Nanobody variants against a SnoaL-like domain protein

The target is a SnoaL-like domain protein from Roseobacteraceae: MSDAIIQFFAAWGMEDAEARATSIRDSVAPAFHYLDPRTPEPISSFDDLVAYVAMYTQFAPGASAEVRNLSETSGHFRATVAFCMADGQVQMGQYFIECDTDNRPLRLIGFAGLGDPA

The starting nanobody, numbered sequentially along its chain, is: QVQLVESGGGLVQAGGSLRLSCAASGRTESIDLMAWFRRAPGKEREFVAAINIKSGTAYYTDSVKGRFTISRDHAKNTVSLQMNSLRPEDTAVYYCAAHDLESDGELKILSWGQGTRVTVSA

In silico complex, binder last:
Amino acid sequence: MSDAIIQFFAAWGMEDAEARATSIRDSVAPAFHYLDPRTPEPISSFDDLVAYVAMYTQFAPGASAEVRNLSETSGHFRATVAFCMADGQVQMGQYFIECDTDNRPLRLIGFAGLGDPA
Amino acid sequence: QVQLVESGGGLVQAGGSLRLSCAASGRTESIDLMAWFRRAPGKEREFVAAINIKSGTAYYTDSVKGRFTISRDHAKNTVSLQMNSLRPEDTAVYYCAAHDLESDGELKILSWGQGTRVTVSA
Repeated sequence: MSDAIIQFFAAWGMEDAEARATSIRDSVAPAFHYLDPRTPEPISSFDDLVAYVAMYTQFAPGASAEVRNLSETSGHFRATVAFCMADGQVQMGQYFIECDTDNRPLRLIGFAGLGDPA
Repeated sequence: QVQLVESGGGLVQAGGSLRLSCAASGRTESIDLMAWFRRAPGKEREFVAAINIKSGTAYYTDSVKGRFTISRDHAKNTVSLQMNSLRPEDTAVYYCAAHDLESDGELKILSWGQGTRVTVSA
């Protein structure tokens, strides 16, 4: 069920461009919307999403993204993701994810960090 | 062959603004994405902002979001970076890069500019 979410973030660590693009295409819903703190407007085309992830892999060689925790409420998911750099640094983020009827991410909204209590 | 020429760098006080420009020439029809990178003394080159030339979709590194705006002039093959509320930590040589997104998903760097220096004084 959550295999597509795991697959999507695993693609962020793939250095083979064709395998990465295929894995992204196979994981997201056709009408997906992707947002994170670096994307002020939603990414909603496959080509734009592939270019965005490809830029990450070029400027963080050896980096990866790993889902460390996944929670569900009525078909909506919170994914805690570790963006692991080759030098050992880790940047944490969290994603709200809504899946379509085929359990593919339809909406992905990323937040930096783990949220400090006010 | 794609040639990139940056301009607009200079010295500015903290809180000030600068507008960088990058003009592309040569075989520009292959360009899918243009980006700005910067390198501060003693540091690695880091991503600043990028824009998809065809769609206009832009994205930014966290430290510049809200202060920097990347834009395109489709007719002139020019990309600009408007830098507002500049801070001393923005001091760097700023480089323009052009990229081609190949059908297999490879994002290929076509060319780099020679860079334009931005110095932000306290």

Every structure and every effect on binding here is computed from a model of the interface, not measured.

1. Does Leu33Trp reduce the binder's affinity for the target? Yes, predicted affinity falls. In CDR1, Leu33 rests against target Met55, and with tryptophan there the binder cannot be placed reliably. The larger ring may not fit. The starting design remains the parent for the next round.

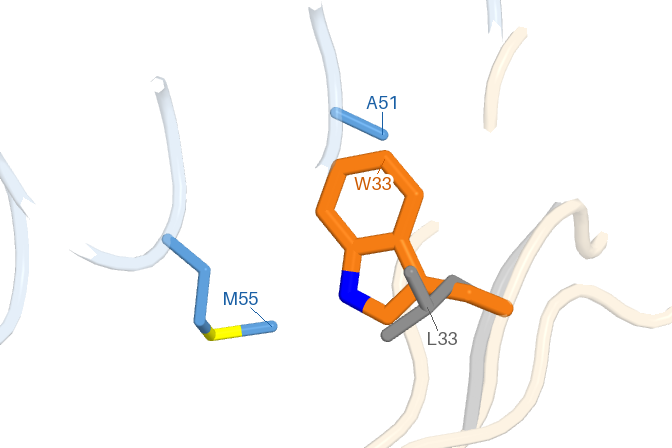
Leu33Trp laid onto the parent's pose, with the old side chain gray, the new one orange, and target Ala51 and Met55 blue. Only one of the repeated predictions is pictured each time, with dashes for its possible hydrogen bonds; the text counts only contacts that most of the models share.

2. Is the Asn52Phe/Asp104Asn variant a stronger binder? Yes, it is predicted to be stronger, and it becomes the parent. In CDR2, position 52 trades a hydrogen bond to target Asp48 for packing against target Ala51. In CDR3, position 104 keeps its contacts with target Glu18. Binder Ser55, Thr57 and Tyr60 lose hydrogen bonds. Nonpolar packing, or shedding a negative charge beside Glu18, may outweigh those losses, but the two replacements are not separated.

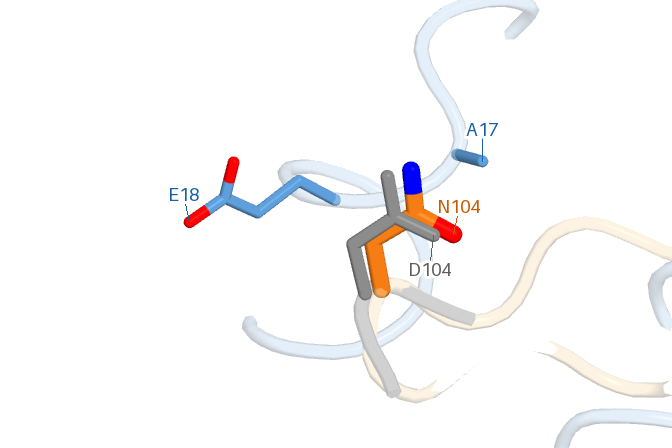
Asp104Asn beside target Ala17 and Glu18.

3. What is the binding outcome of Ala58Val/Gly105Asn? Predicted binding is greatly impaired. Both original residues only graze the target, Ala58 at its Arg38 and Pro40 loop and Gly105 among helical residues including Ala21 and Val50. The variant has no dependable docking, perhaps because one or both sites lack room for more bulk.

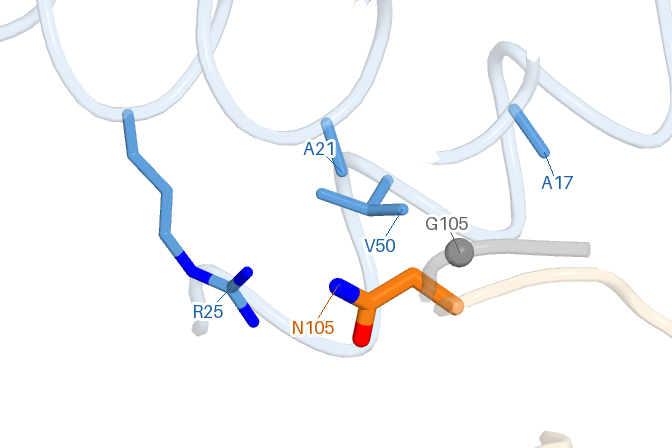
Gly105Asn with target Ala17, Ala21, Arg25 and Val50.

4. Does Asp32Phe reduce affinity? No, predicted affinity rises sharply, and the replacement is kept. Asp32 in CDR1 has no lasting contact, whereas phenylalanine lies against target Asp47, Asp48 and Ala51. Binder Phe52 now reaches Asp48 too. The gain probably comes from covering this helix while removing a negative charge near its two aspartates.

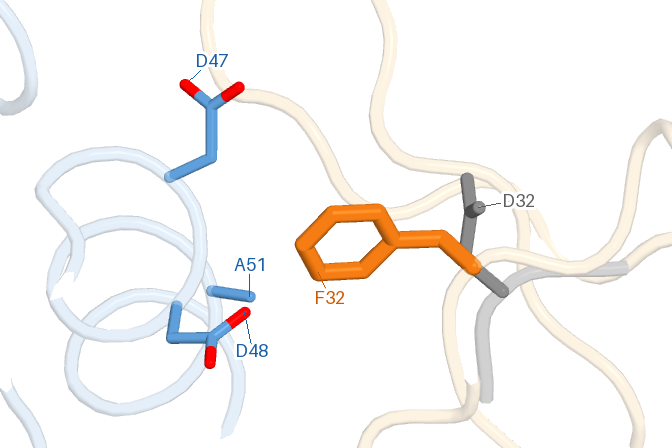
Asp32Phe with target Asp47, Asp48 and Ala51.

5. Is Asn104Phe/Gly105Leu a stronger binder? No, it is predicted to be far weaker. In the parent, Asn104 bonds backbone to backbone with target Glu18, and Gly105 skims the target's helices. With two bulky side chains there, no convincing complex forms. Both rounds that replace this glycine so far fare badly, hinting at tight space, though neither changes it alone.

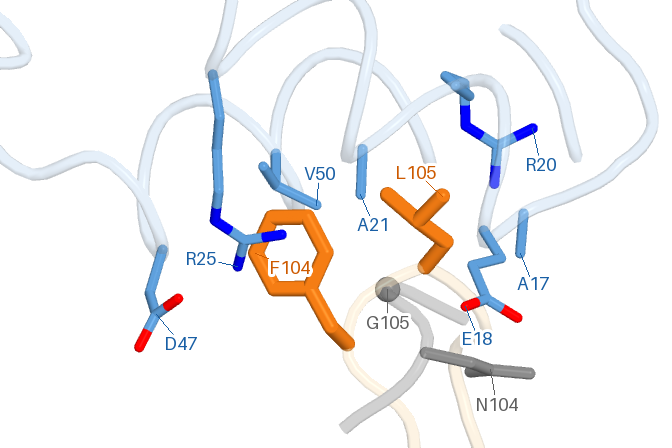
Asn104Phe/Gly105Leu laid onto the parent's pose, near target Ala17, Glu18, Ala21 and Val50.

6. How does binding fare with His99Asn/Asn104Tyr? It is severely impaired in the prediction. The parent's His99 brushes target Met55 and Phe59, while its Asn104 holds the backbone of target Glu18. The variant's placement is too uncertain to show which replacement does the harm.

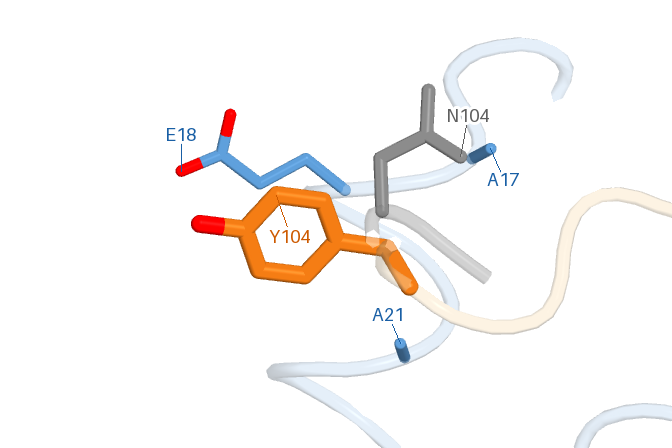
Asn104Tyr near target Ala17, Glu18 and Ala21.

7. Does Thr57Trp/Asn104Lys lower affinity? Yes, computed affinity drops steeply. Where Thr57 hardly meets the target, tryptophan contacts target Thr39, Glu41, Ile43, Tyr52 and Met55 and hydrogen-bonds to the Glu41 backbone. Binder Lys104 retains the bond to target Glu18. However, binder Phe47 leaves target Met55, and binder Tyr59 leaves target Thr39. The new ring may displace its neighbours, but the contacts do not readily explain so large a loss.

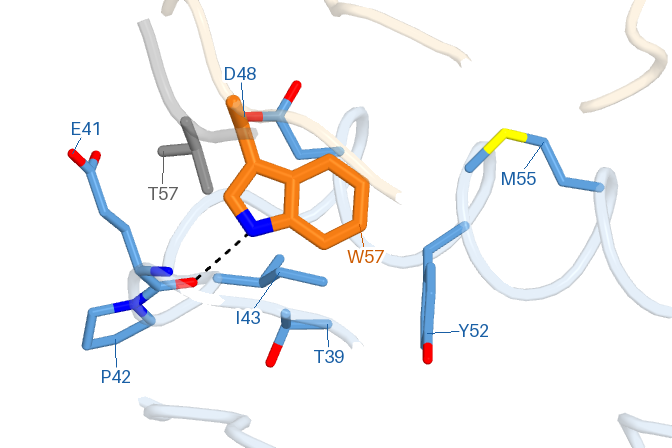
Thr57Trp with target Thr39, Glu41, Ile43, Tyr52 and Met55.

8. Does Phe52Lys make a stronger binder? No, it is expected to be weaker. Lysine forms a salt bridge with target Asp48 but gives up the ring's packing on target Asp48, Ala51 and Tyr52. Covering this helix appears to be worth more than pairing with its charge.

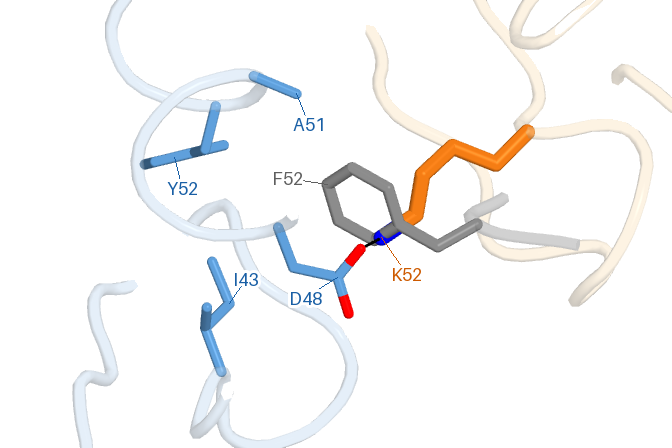
Phe52Lys with target Ile43, Asp48, Ala51 and Tyr52.

9. What happens to binding with Ala58Asp/Leu107Tyr? Modelled binding is much poorer. The parent's Leu107 sits against target Ala51, Ala54 and Met55, its backbone bonded to target Gln58, while its Ala58 lightly meets the target's loop. No reliable arrangement emerges for the variant. An oversized ring, a poorly placed charge or both could be responsible.

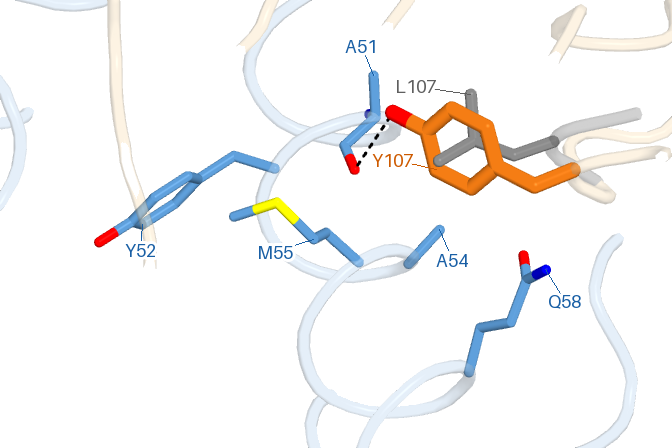
Leu107Tyr with target Ala51, Ala54, Met55 and Gln58.

10. Does Leu107Thr reduce affinity? Yes, predicted affinity falls a long way, and the binder has no well-defined position on the target. Threonine is shorter, more polar and branched near the backbone, so it probably cannot cover target Ala51, Ala54 and Met55 as leucine does.

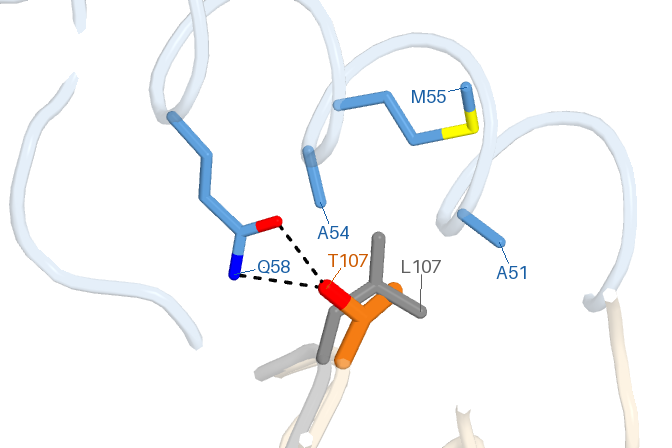
Leu107Thr with target Ala51, Ala54, Met55 and Gln58.

11. Is the Leu101Gln variant a stronger binder? No, it is modelled as much weaker. Leucine's packing against target Asp47 and Ala51 gives way to a hydrogen bond with the Asp47 backbone. Binder Phe47 also loses target Met55, and binder Asn104 loses its bond to target Glu18. The leucine may help seat the whole CDR3 loop.

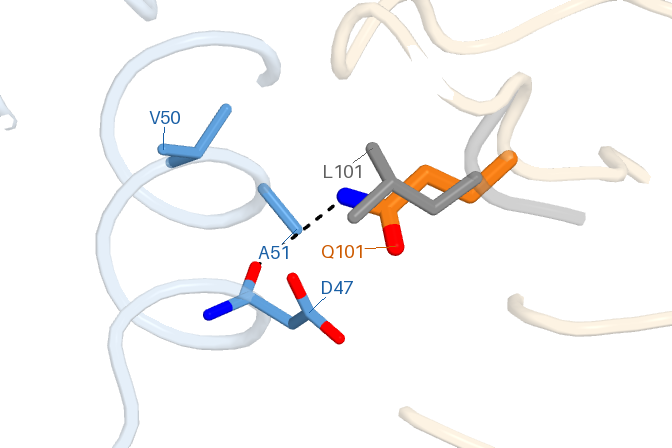
Leu101Gln with target Asp47, Val50 and Ala51.

12. What is the binding outcome of Asn104Gln? Predicted binding is impaired. The longer amide keeps the backbone bond to target Glu18 and adds packing there, while binder Glu106 gains contact with target Ala17. These contacts do not explain the decline.

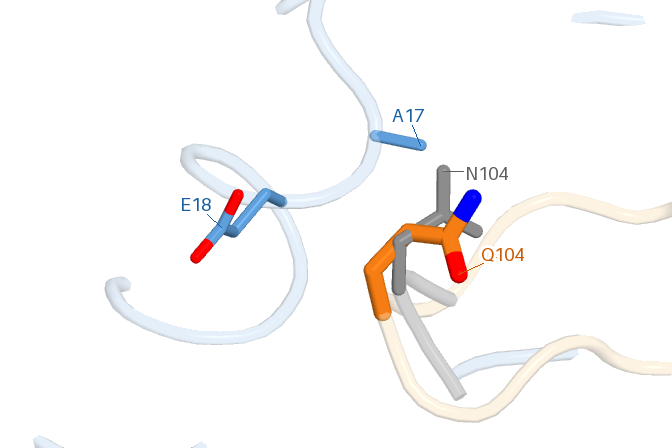
Asn104Gln beside target Ala17 and Glu18.

13. Does Ser55Asn/His99Met lower affinity? No, computed affinity holds about steady, and the parent stays. Asparagine bonds to target Asp48 as the parent's serine does, and methionine packs more fully against target Met55 and Phe59. At target Arg38, binder Tyr60 gains a backbone hydrogen bond while binder Asp62 trades a salt bridge for packing. Gains and losses may cancel.

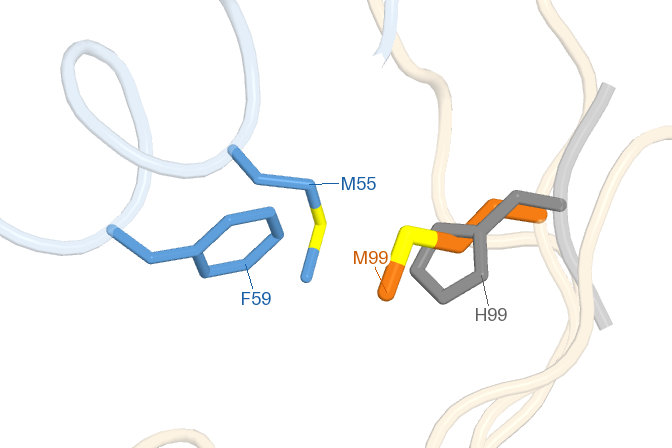
His99Met with target Met55 and Phe59.

14. Is Tyr59Trp/Glu102Leu a stronger binder? Yes, it is predicted to be stronger, and both replacements are carried forward. Tryptophan meets target Thr39, Tyr52 and Met55, as tyrosine does, perhaps covering them more fully. Binder position 102 has no steady contact either way, though losing its charge could help near an acidic surface. Neither replacement can take sole credit.

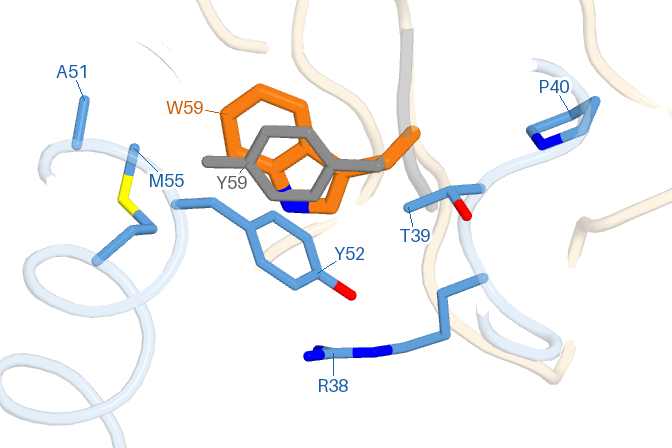
Tyr59Trp with target Thr39, Tyr52, Met55 and their neighbours.

15. How does binding fare with Phe52Leu/Trp59Tyr? It is predicted to suffer greatly. Leucine only grazes target Asp48, where phenylalanine covers both Asp48 and Ala51. Binder Phe32 and Ser55 lose their hold on Asp48, and binder Tyr60 loses its backbone bond to target Arg38, although CDR3 gains some packing. Tyrosine keeps tryptophan's partners, which suggests the lost ring at 52 matters, without isolating it.

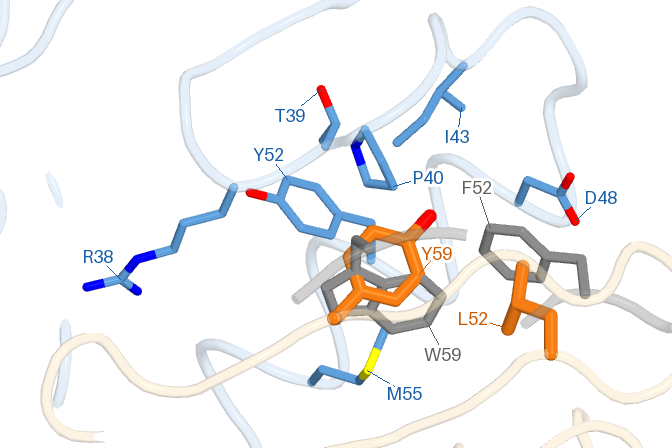
Phe52Leu/Trp59Tyr with target Arg38, Thr39, Asp48, Tyr52 and Met55.

16. Does Leu107Ser reduce affinity? Yes, predicted affinity drops sharply. Serine scarcely reaches target Ala54 and Met55, and the backbone bond to target Gln58 disappears. As with threonine, a small polar side chain seems a poor match for this nonpolar patch.

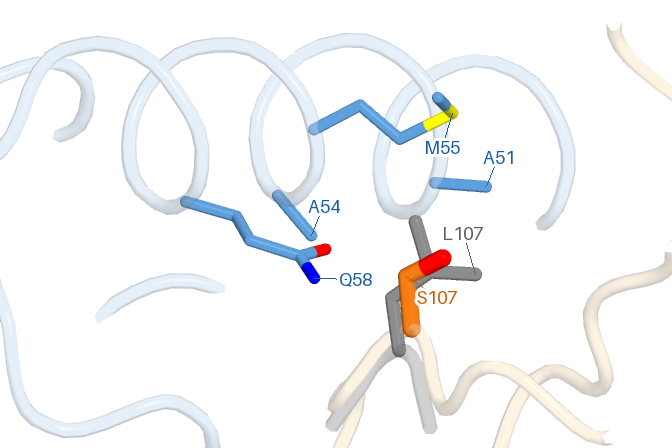
Leu107Ser with target Ala51, Ala54, Met55 and Gln58.

The best design overall comes from round 14, carries Asp32Phe/Asn52Phe/Tyr59Trp/Glu102Leu/Asp104Asn, and is predicted to bind far better than the start, with a confidently modelled interface: QVQLVESGGGLVQAGGSLRLSCAASGRTESIFLMAWFRRAPGKEREFVAAIFIKSGTAWYTDSVKGRFTISRDHAKNTVSLQMNSLRPEDTAVYYCAAHDLLSNGELKILSWGQGTRVTVSA

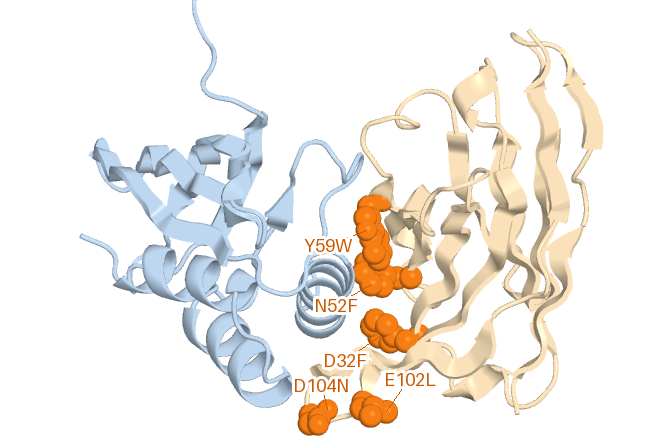
The whole final complex, with the target pale blue, the binder pale orange and side chains that differ from the start as orange spheres.

The predictions favor nonpolar coverage of the target's helical surface from Asp47 to Phe59. On the binder, that means phenylalanine at 32 and 52 over target Asp48 and Ala51, and leucine at 101 and 107, each supported by a single replacement. Binder Leu33, Trp59 and His99 lie against target Met55, and binder Phe37 meets target Phe59. Hydrogen bonds complete the interface, from binder Ser55 to target Asp48, from binder Tyr60 and Lys65 to the target's loop backbone, and from binder Asn104 to the backbone of target Glu18. The favored design also sheds acidic side chains, though charge is never tested apart from other changes.

The predictions disfavor trading packing for polar groups at binder positions 52, 101 and 107, as well as tryptophan at 33 and glutamine at 104. Larger residues at 57, 58 and 105 also look risky, on the weaker evidence of paired replacements.